# Shaping a Minibinder against a Bacterial HU Protein

The binder covered a surface of helices, strands and loops on an HU family DNA-binding protein from Photobacterium leiognathi. The starting design was a 92-residue minibinder with three helices.

Target sequence: MLEVTRNNNKTENMKVYRTRQDVVDVLVQITRQLSKDDKGMSYKDAKAFVDAYIETITSNLENGDETRISRFGRFDMQLRATRPVRNPKTGEEMMLEPKLKPVFVSSGLFRDRCRKELK

Starting binder: GKFSEEELKELVEEAAELLKEAKEIIKEIKKSKGEEREKFKKKAKNLFVQVFSLVLIFLAMIKGSGDEELKEKAFELIQAAWKFFKEFKEVS

The two are predicted to dock like this:
Amino acid sequence: MLEVTRNNNKTENMKVYRTRQDVVDVLVQITRQLSKDDKGMSYKDAKAFVDAYIETITSNLENGDETRISRFGRFDMQLRATRPVRNPKTGEEMMLEPKLKPVFVSSGLFRDRCRKELK
Amino acid sequence: GKFSEEELKELVEEAAELLKEAKEIIKEIKKSKGEEREKFKKKAKNLFVQVFSLVLIFLAMIKGSGDEELKEKAFELIQAAWKFFKEFKEVS
């Protein structure tokens, strides 16, 4: 698990990065803990579960389709506007070409929930 | 985090509707062939994304909670989602 330190005006804020593997591990653990016959998801099945989720969203984006997830948000392609940037090699100001980028657009409910938790 | 009883009720109701649809989609896949079957399989993949997203929400809810009723409801959803995924793998 990776940790990232970020600058903060008042306090040092350390975050723990959660990974695809962390979700897989939680699924195996939770299904094992809660299974009456102690047969939770195998690691292989849990990995396939998580991989299918990511691949479906990826495939939709590749086809120009959005994926809407109730109470969470949507994954979509968005055209980013041209803006000035500085060429790191020459120092010259230049304009970035417009391009499509995959984005996540949160729902209002999701944003409201996040604000309550962060204080 | 904290989740209101109303938020939990709405999530459980949405999960129940999605899982009902999941059962119907598996039936349609089993009955169909050719291009019709592929259309139902595509629908099943997108439905899986919806179901799994609710699983992730419930996992987040139980990780920060000592509420036993919430944990049991989360387990029911996870079990149903896992059953749906296994059935989808079998017909894919």

All structures and effects on binding here were computed, so they are plausible estimates rather than measurements. Each trial mutated the binder and was compared with the parent sequence, the best design up to that point.

## Proline in place of Trp82

Trp82, in the binder's third helix, rested on the target's Gly40 and Met41. With proline there, computed binding went down. No reliable pose emerged, probably because proline both removed a broad packing surface and disrupted helical hydrogen bonding.

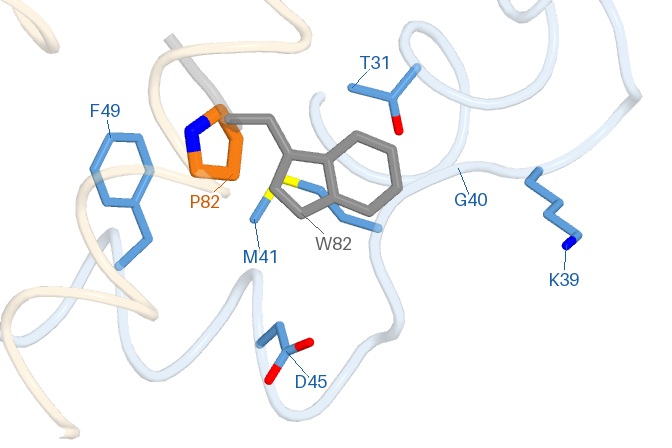
Proline in place of Trp82 near the target's Gly40 and Met41, with the old side chain gray, the new one orange and target residues blue. Dashes in these pictures mark polar contacts in a single prediction; a bond that most other predictions lack is treated as absent in the text.

## Glutamine in place of Val49

The binder's Val49, in helix 2, nestled against target residues Tyr53, Thr56, Ile57 and Ile69. Glutamine was predicted to be deleterious. The binder's placement became uncertain, suggesting that a longer, polar side chain fitted this largely hydrophobic site poorly.

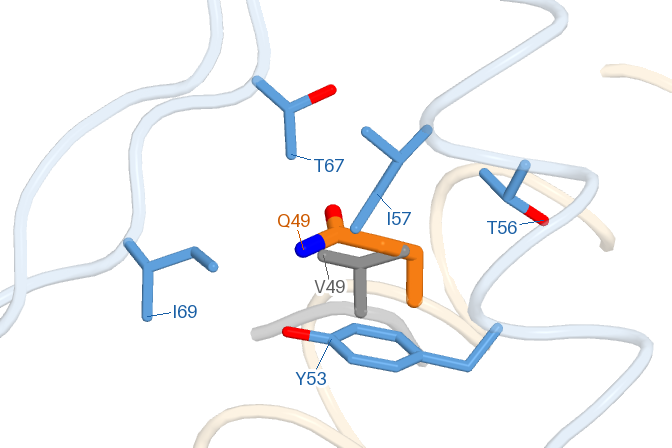
Glutamine in place of Val49, with the target's Tyr53, Thr56, Ile57 and Ile69.

## Leucine in place of Phe52, phenylalanine in place of Trp82

Phe52, in helix 2, touched the target's Leu27, Phe49, Val50 and Tyr53, while Trp82 covered its Gly40 and Met41. The pair was predicted to be neutral. Leu52 retained target Phe49 and Tyr53, and Phe82 met target Met41 and Asp45, so smaller hydrophobic groups apparently sufficed.

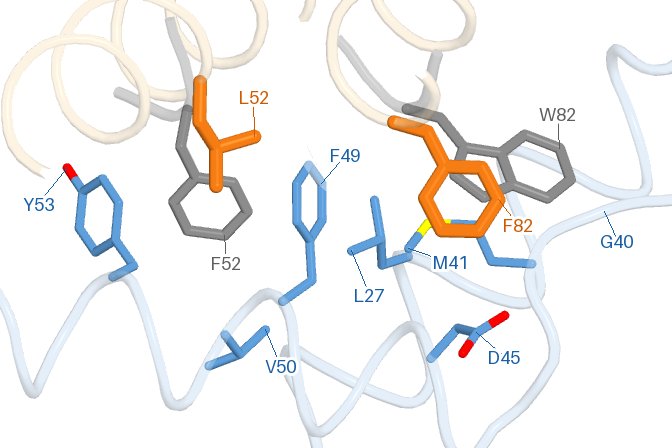
Phenylalanine in place of Trp82 and leucine in place of Phe52, with target Met41, Asp45, Phe49 and Tyr53.

## Phenylalanine in place of Lys2

Lys2, in the binder's opening loop, only grazed the target's Glu117. Computed binding stayed about level. The ring lay against target Arg113 and Glu117, but packing from a presumably flexible terminus seemed to add little.

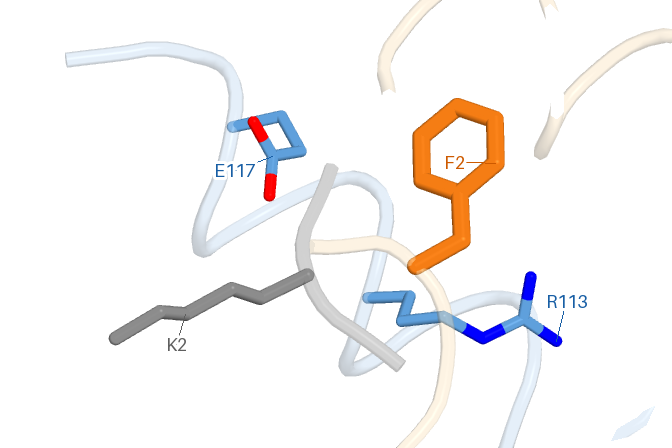
Phenylalanine in place of Lys2 beside target Arg113 and Glu117, with the old binder overlaid on the new pose.

## Arginine in place of Lys63

The binder's loop residue Lys63 sat near another positive charge, the target's Arg18. Arginine was predicted to boost binding and entered the parent sequence. It made no lasting contact, and binder Ser53 left target Ile69. Relief of repulsion may have helped, although arginine is also positive.

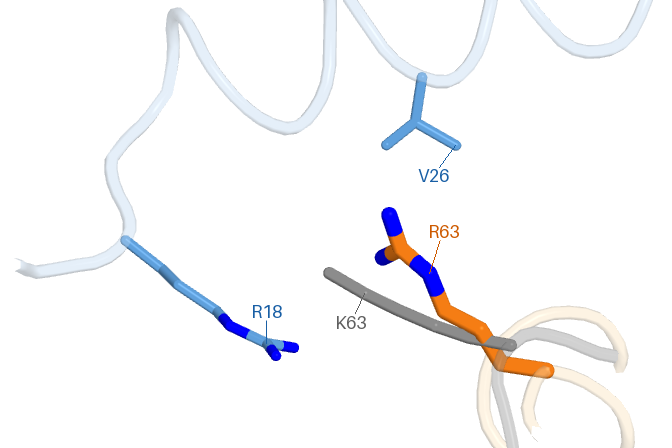
Arginine in place of Lys63, with the target's Arg18 and Val26.

## Leucine in place of Phe75, isoleucine in place of Ala81, tyrosine in place of Phe85

Along helix 3, Phe75 contacted target Leu34 and Ser35, Ala81 brushed target Phe49, and Phe85 lay on target Ala48, Phe49 and Ala52. The design ranked about the same. Leu75 kept both partners, Ile81 packed against the target's Phe49, and Tyr85 lost its Ala52. Small gains and losses may have cancelled.

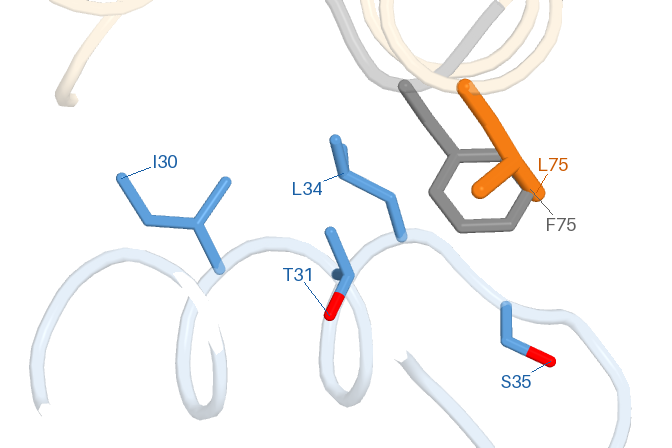
Leucine in place of Phe75, with the target's Leu34 and Ser35.

## Methionine in place of Phe48, tyrosine in place of Trp82

Phe48, in helix 2, touched target Phe49, Ala52 and Tyr53, and Trp82 now lay on target Met41 and Asp45. Computed binding went up, and both mutations were carried forward.

Met48 gave up target Tyr53, while Tyr82 kept its packing and added a hydrogen bond to target Asp45. A hydroxyl suits a carboxylate partner, which plausibly helped, though neither mutation was tested alone.

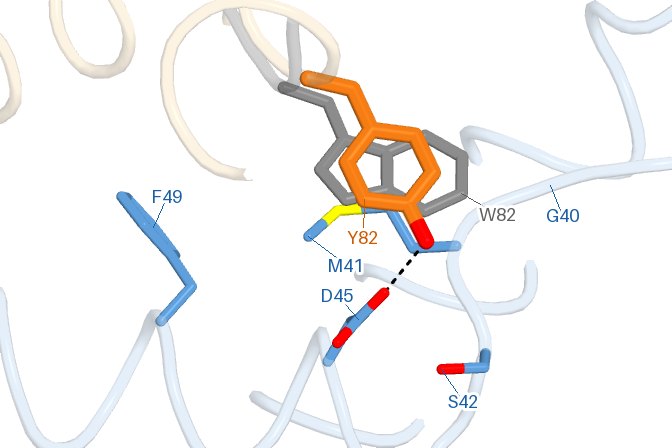
Tyrosine in place of Trp82, with the target's Met41, Ser42 and Asp45.

## Arginine in place of Leu11, glutamine in place of Asn46, phenylalanine in place of Glu72

Leu11 in helix 1 leaned on target Arg71, Asn46 in helix 2 hydrogen-bonded to target Asn60, and Glu72 in helix 3 paired with target Lys36. This combination ranked far worse.

The pose shifted. Gln46 preserved its hydrogen bond, but Phe72 lost the salt bridge, and Arg11, still against target Arg71, approached target Arg113. Crowding positive charges was a likely cost.

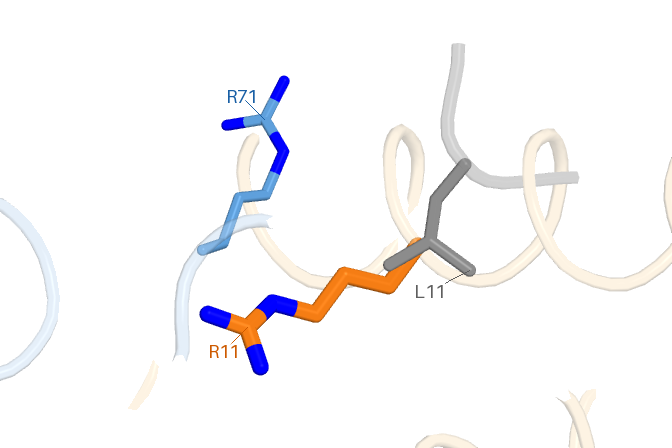
Arginine in place of Leu11, with the target's Arg71.

## Glutamate in place of Lys42, alanine in place of Ile78

Lys42, in helix 2, formed a salt bridge with target Asp65, and Ile78, in helix 3, touched target Thr31. These mutations were predicted to diminish binding. Glu42 merely skimmed target Asn63, and Ala78 had no consistent partner. Either the reversed charge or the lost packing could have been responsible.

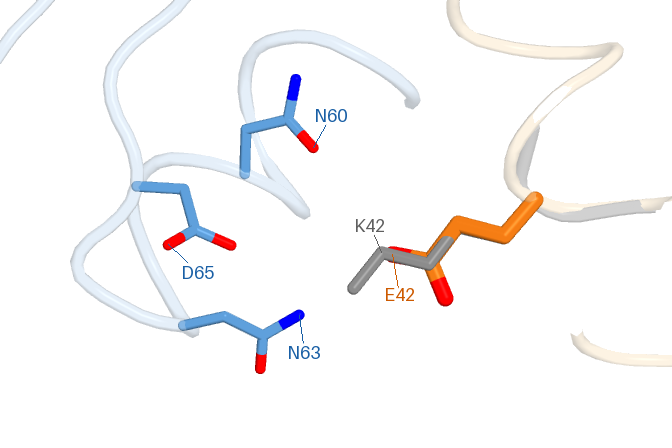
Glutamate in place of Lys42, with the target's Asn60, Asn63 and Asp65.

## Tyrosine in place of Phe52, glutamine in place of Leu59

In helix 2, Phe52 rested on target Phe49 and Leu59 on target Leu34. Computed binding went down sharply. Tyr52 kept its partner, whereas Gln59 moved to target Ile30. Both placed polar groups against hydrophobic surface, where shedding water probably went unrewarded.

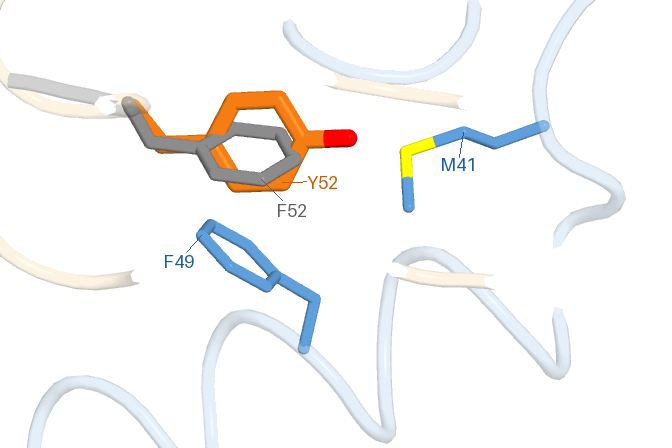
Tyrosine in place of Phe52, with the target's Met41 and Phe49.

## Aspartate in place of Met61

Met61, in helix 2, had no regular target partner. Aspartate was predicted to be strongly deleterious. It nevertheless formed a salt bridge with target Arg113, and the contacts did not explain the loss. Aspartate, a poor helix former, may have weakened the binder's fold.

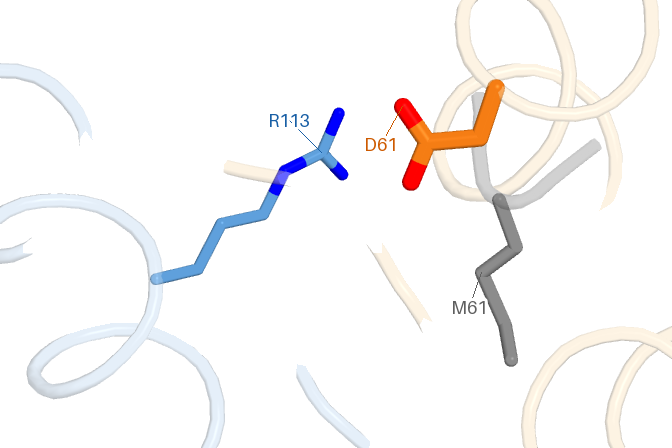
Aspartate in place of Met61, with the target's Arg113.

## Aspartate in place of Glu14, lysine in place of Met48

Glu14, in helix 1, paired with target Arg71, while Met48 covered target Phe49 and Ala52. Together the mutations were predicted to diminish binding greatly. No dependable pose remained. Aspartate may have been too short for the salt bridge, and lysine brought charge to a nonpolar patch.

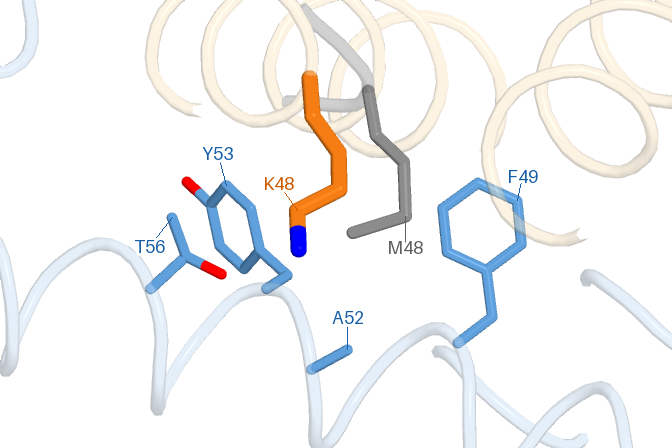
Lysine in place of Met48, with the target's Phe49, Ala52 and Tyr53.

## Isoleucine in place of Met48, arginine in place of Glu72

Met48 touched target Phe49 and Ala52, and Glu72 bridged to target Lys36. The result ranked much worse. Ile48 held only target Phe49, and Arg72 found no stable partner. Branching near the backbone may have fitted poorly, or the charge reversal may have hurt.

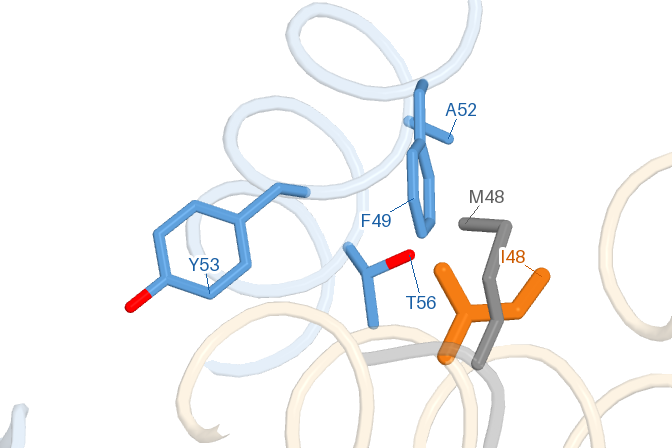
Isoleucine in place of Met48, with the target's Phe49 and Ala52.

## Tyrosine in place of Phe3, alanine in place of Leu54, lysine in place of Phe75

Phe3, in the opening loop, had no persistent contact here, Leu54 in helix 2 grazed target Arg71, and Phe75 covered target Leu34 and Ser35. The set was predicted to be beneficial and became the parent sequence.

Tyr3 packed against target Arg113 and hydrogen-bonded to target Glu117. Ala54 had no steady partner, Lys75 retained target Leu34, and binder Lys42 lost its salt bridge. The new tyrosine anchor was a plausible, but not isolated, cause.

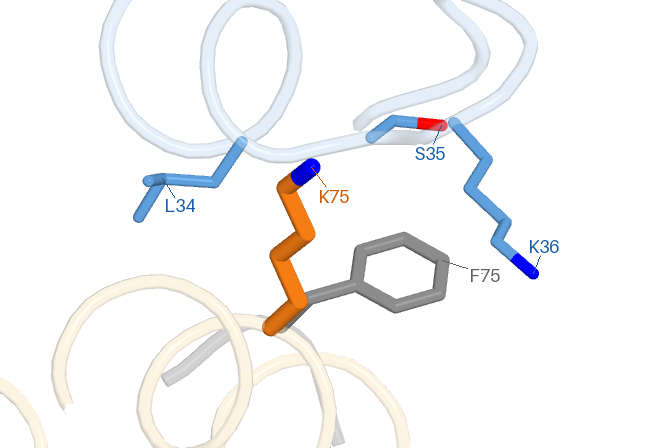
Lysine in place of Phe75, with the target's Leu34, Ser35 and Lys36.

## Serine in place of Gly1, tyrosine in place of Phe85

The terminal Gly1 lacked a target partner, while Phe85 touched target Met41, Asp45, Ala48 and Phe49. This design ranked worse. Ser1 stayed free, and Tyr85 hydrogen-bonded to the backbone of target Asp45 but lost target Ala48. Binder Tyr82 stopped packing on that aspartate. Since Tyr85 had been tolerated alongside Trp82, the two tyrosines may have competed.

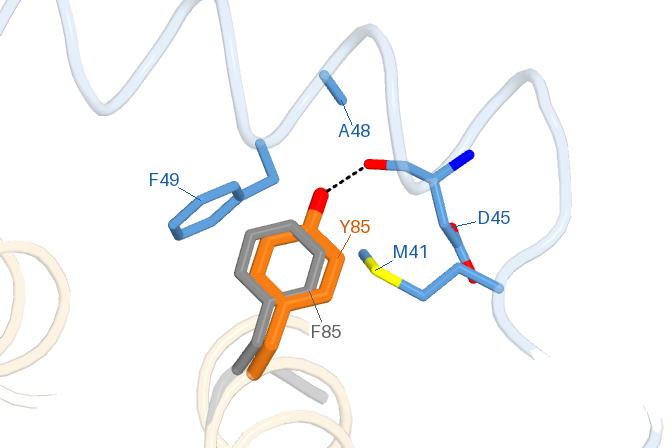
Tyrosine in place of Phe85, with the target's Met41, Asp45, Ala48 and Phe49.

## Phenylalanine in place of Met48, proline in place of Gly64, glycine in place of Ser65

Met48 now touched only target Phe49, and the binder's loop residues Gly64 and Ser65 made no lasting contacts. Computed binding went down steeply. Phe48 regained target Ala52 and Tyr53, while the loop stayed unengaged. Because earlier parents carried Phe48, a turn strained by proline was a reasonable suspect.

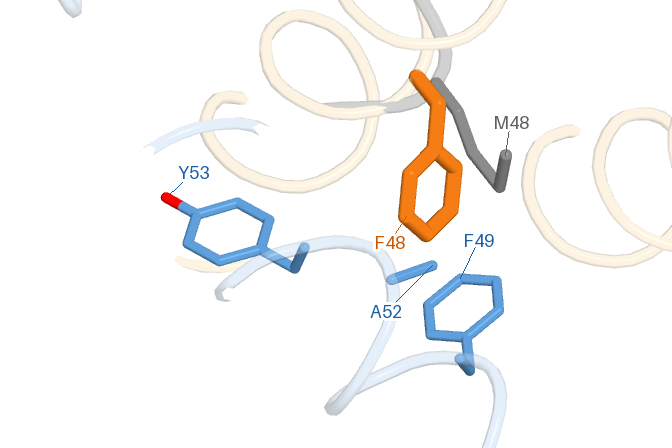
Phenylalanine in place of Met48, with the target's Phe49, Ala52 and Tyr53.

## Arginine in place of Phe52

The binder's Phe52 lay against the target's Phe49. Arginine was predicted to be highly deleterious. The complex no longer had a trustworthy pose, probably because a charge had been forced into the hydrophobic center of the interface.

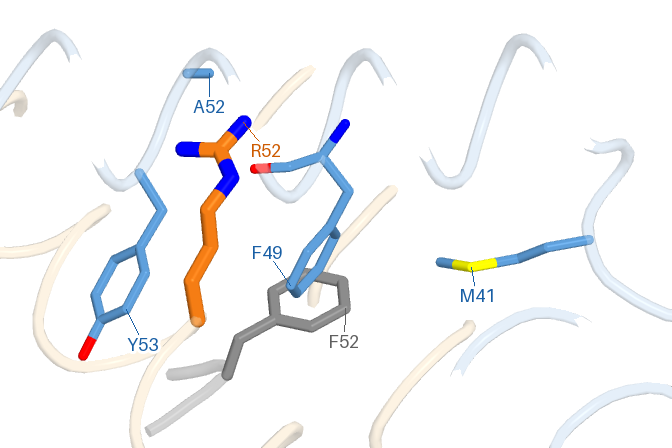
Arginine in place of Phe52, with the target's Met41, Phe49, Ala52 and Tyr53.

## What the predictions favored

The best design came from trial 14 and ranked far better than the start, with a confidently predicted interface. It carried the mutations to Tyr3, Met48, Ala54, Arg63, Lys75 and Tyr82.

Final binder: GKYSEEELKELVEEAAELLKEAKEIIKEIKKSKGEEREKFKKKAKNLMVQVFSAVLIFLAMIRGSGDEELKEKAKELIQAAYKFFKEFKEVS

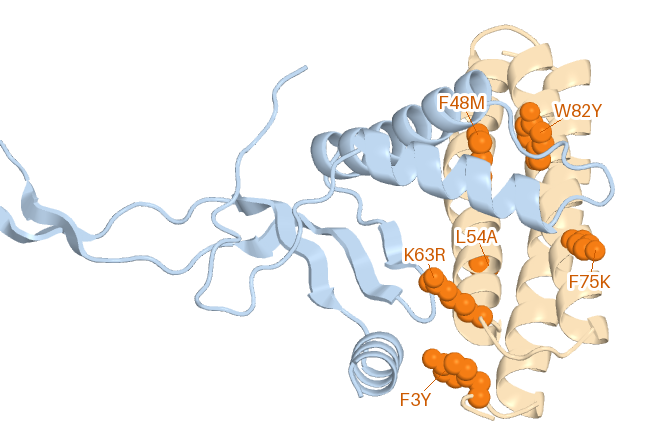
The final complex, with the target pale blue, the binder pale orange and the changed side chains as orange spheres.

The predictions favored a nonpolar center: binder Met48, Phe52 and Phe85 on target Phe49, a compact Val49 against target Tyr53 and Thr56, and Leu59 on target Leu34.

Around it, they favored matched polar partners. Binder Tyr82 hydrogen-bonded to target Asp45 and Tyr3 to target Glu117, Glu14 paired with target Arg71, and Asn46 met target Asn60. Binder position 75 tolerated varied side chains.

They argued against polar or charged groups at binder positions 49 and 52, proline at 82 and aspartate at 61. Less certainly, since other mutations came along, they discouraged lysine at 48, arginine at 11, proline at 64 and losing the binder's negative charge at 72.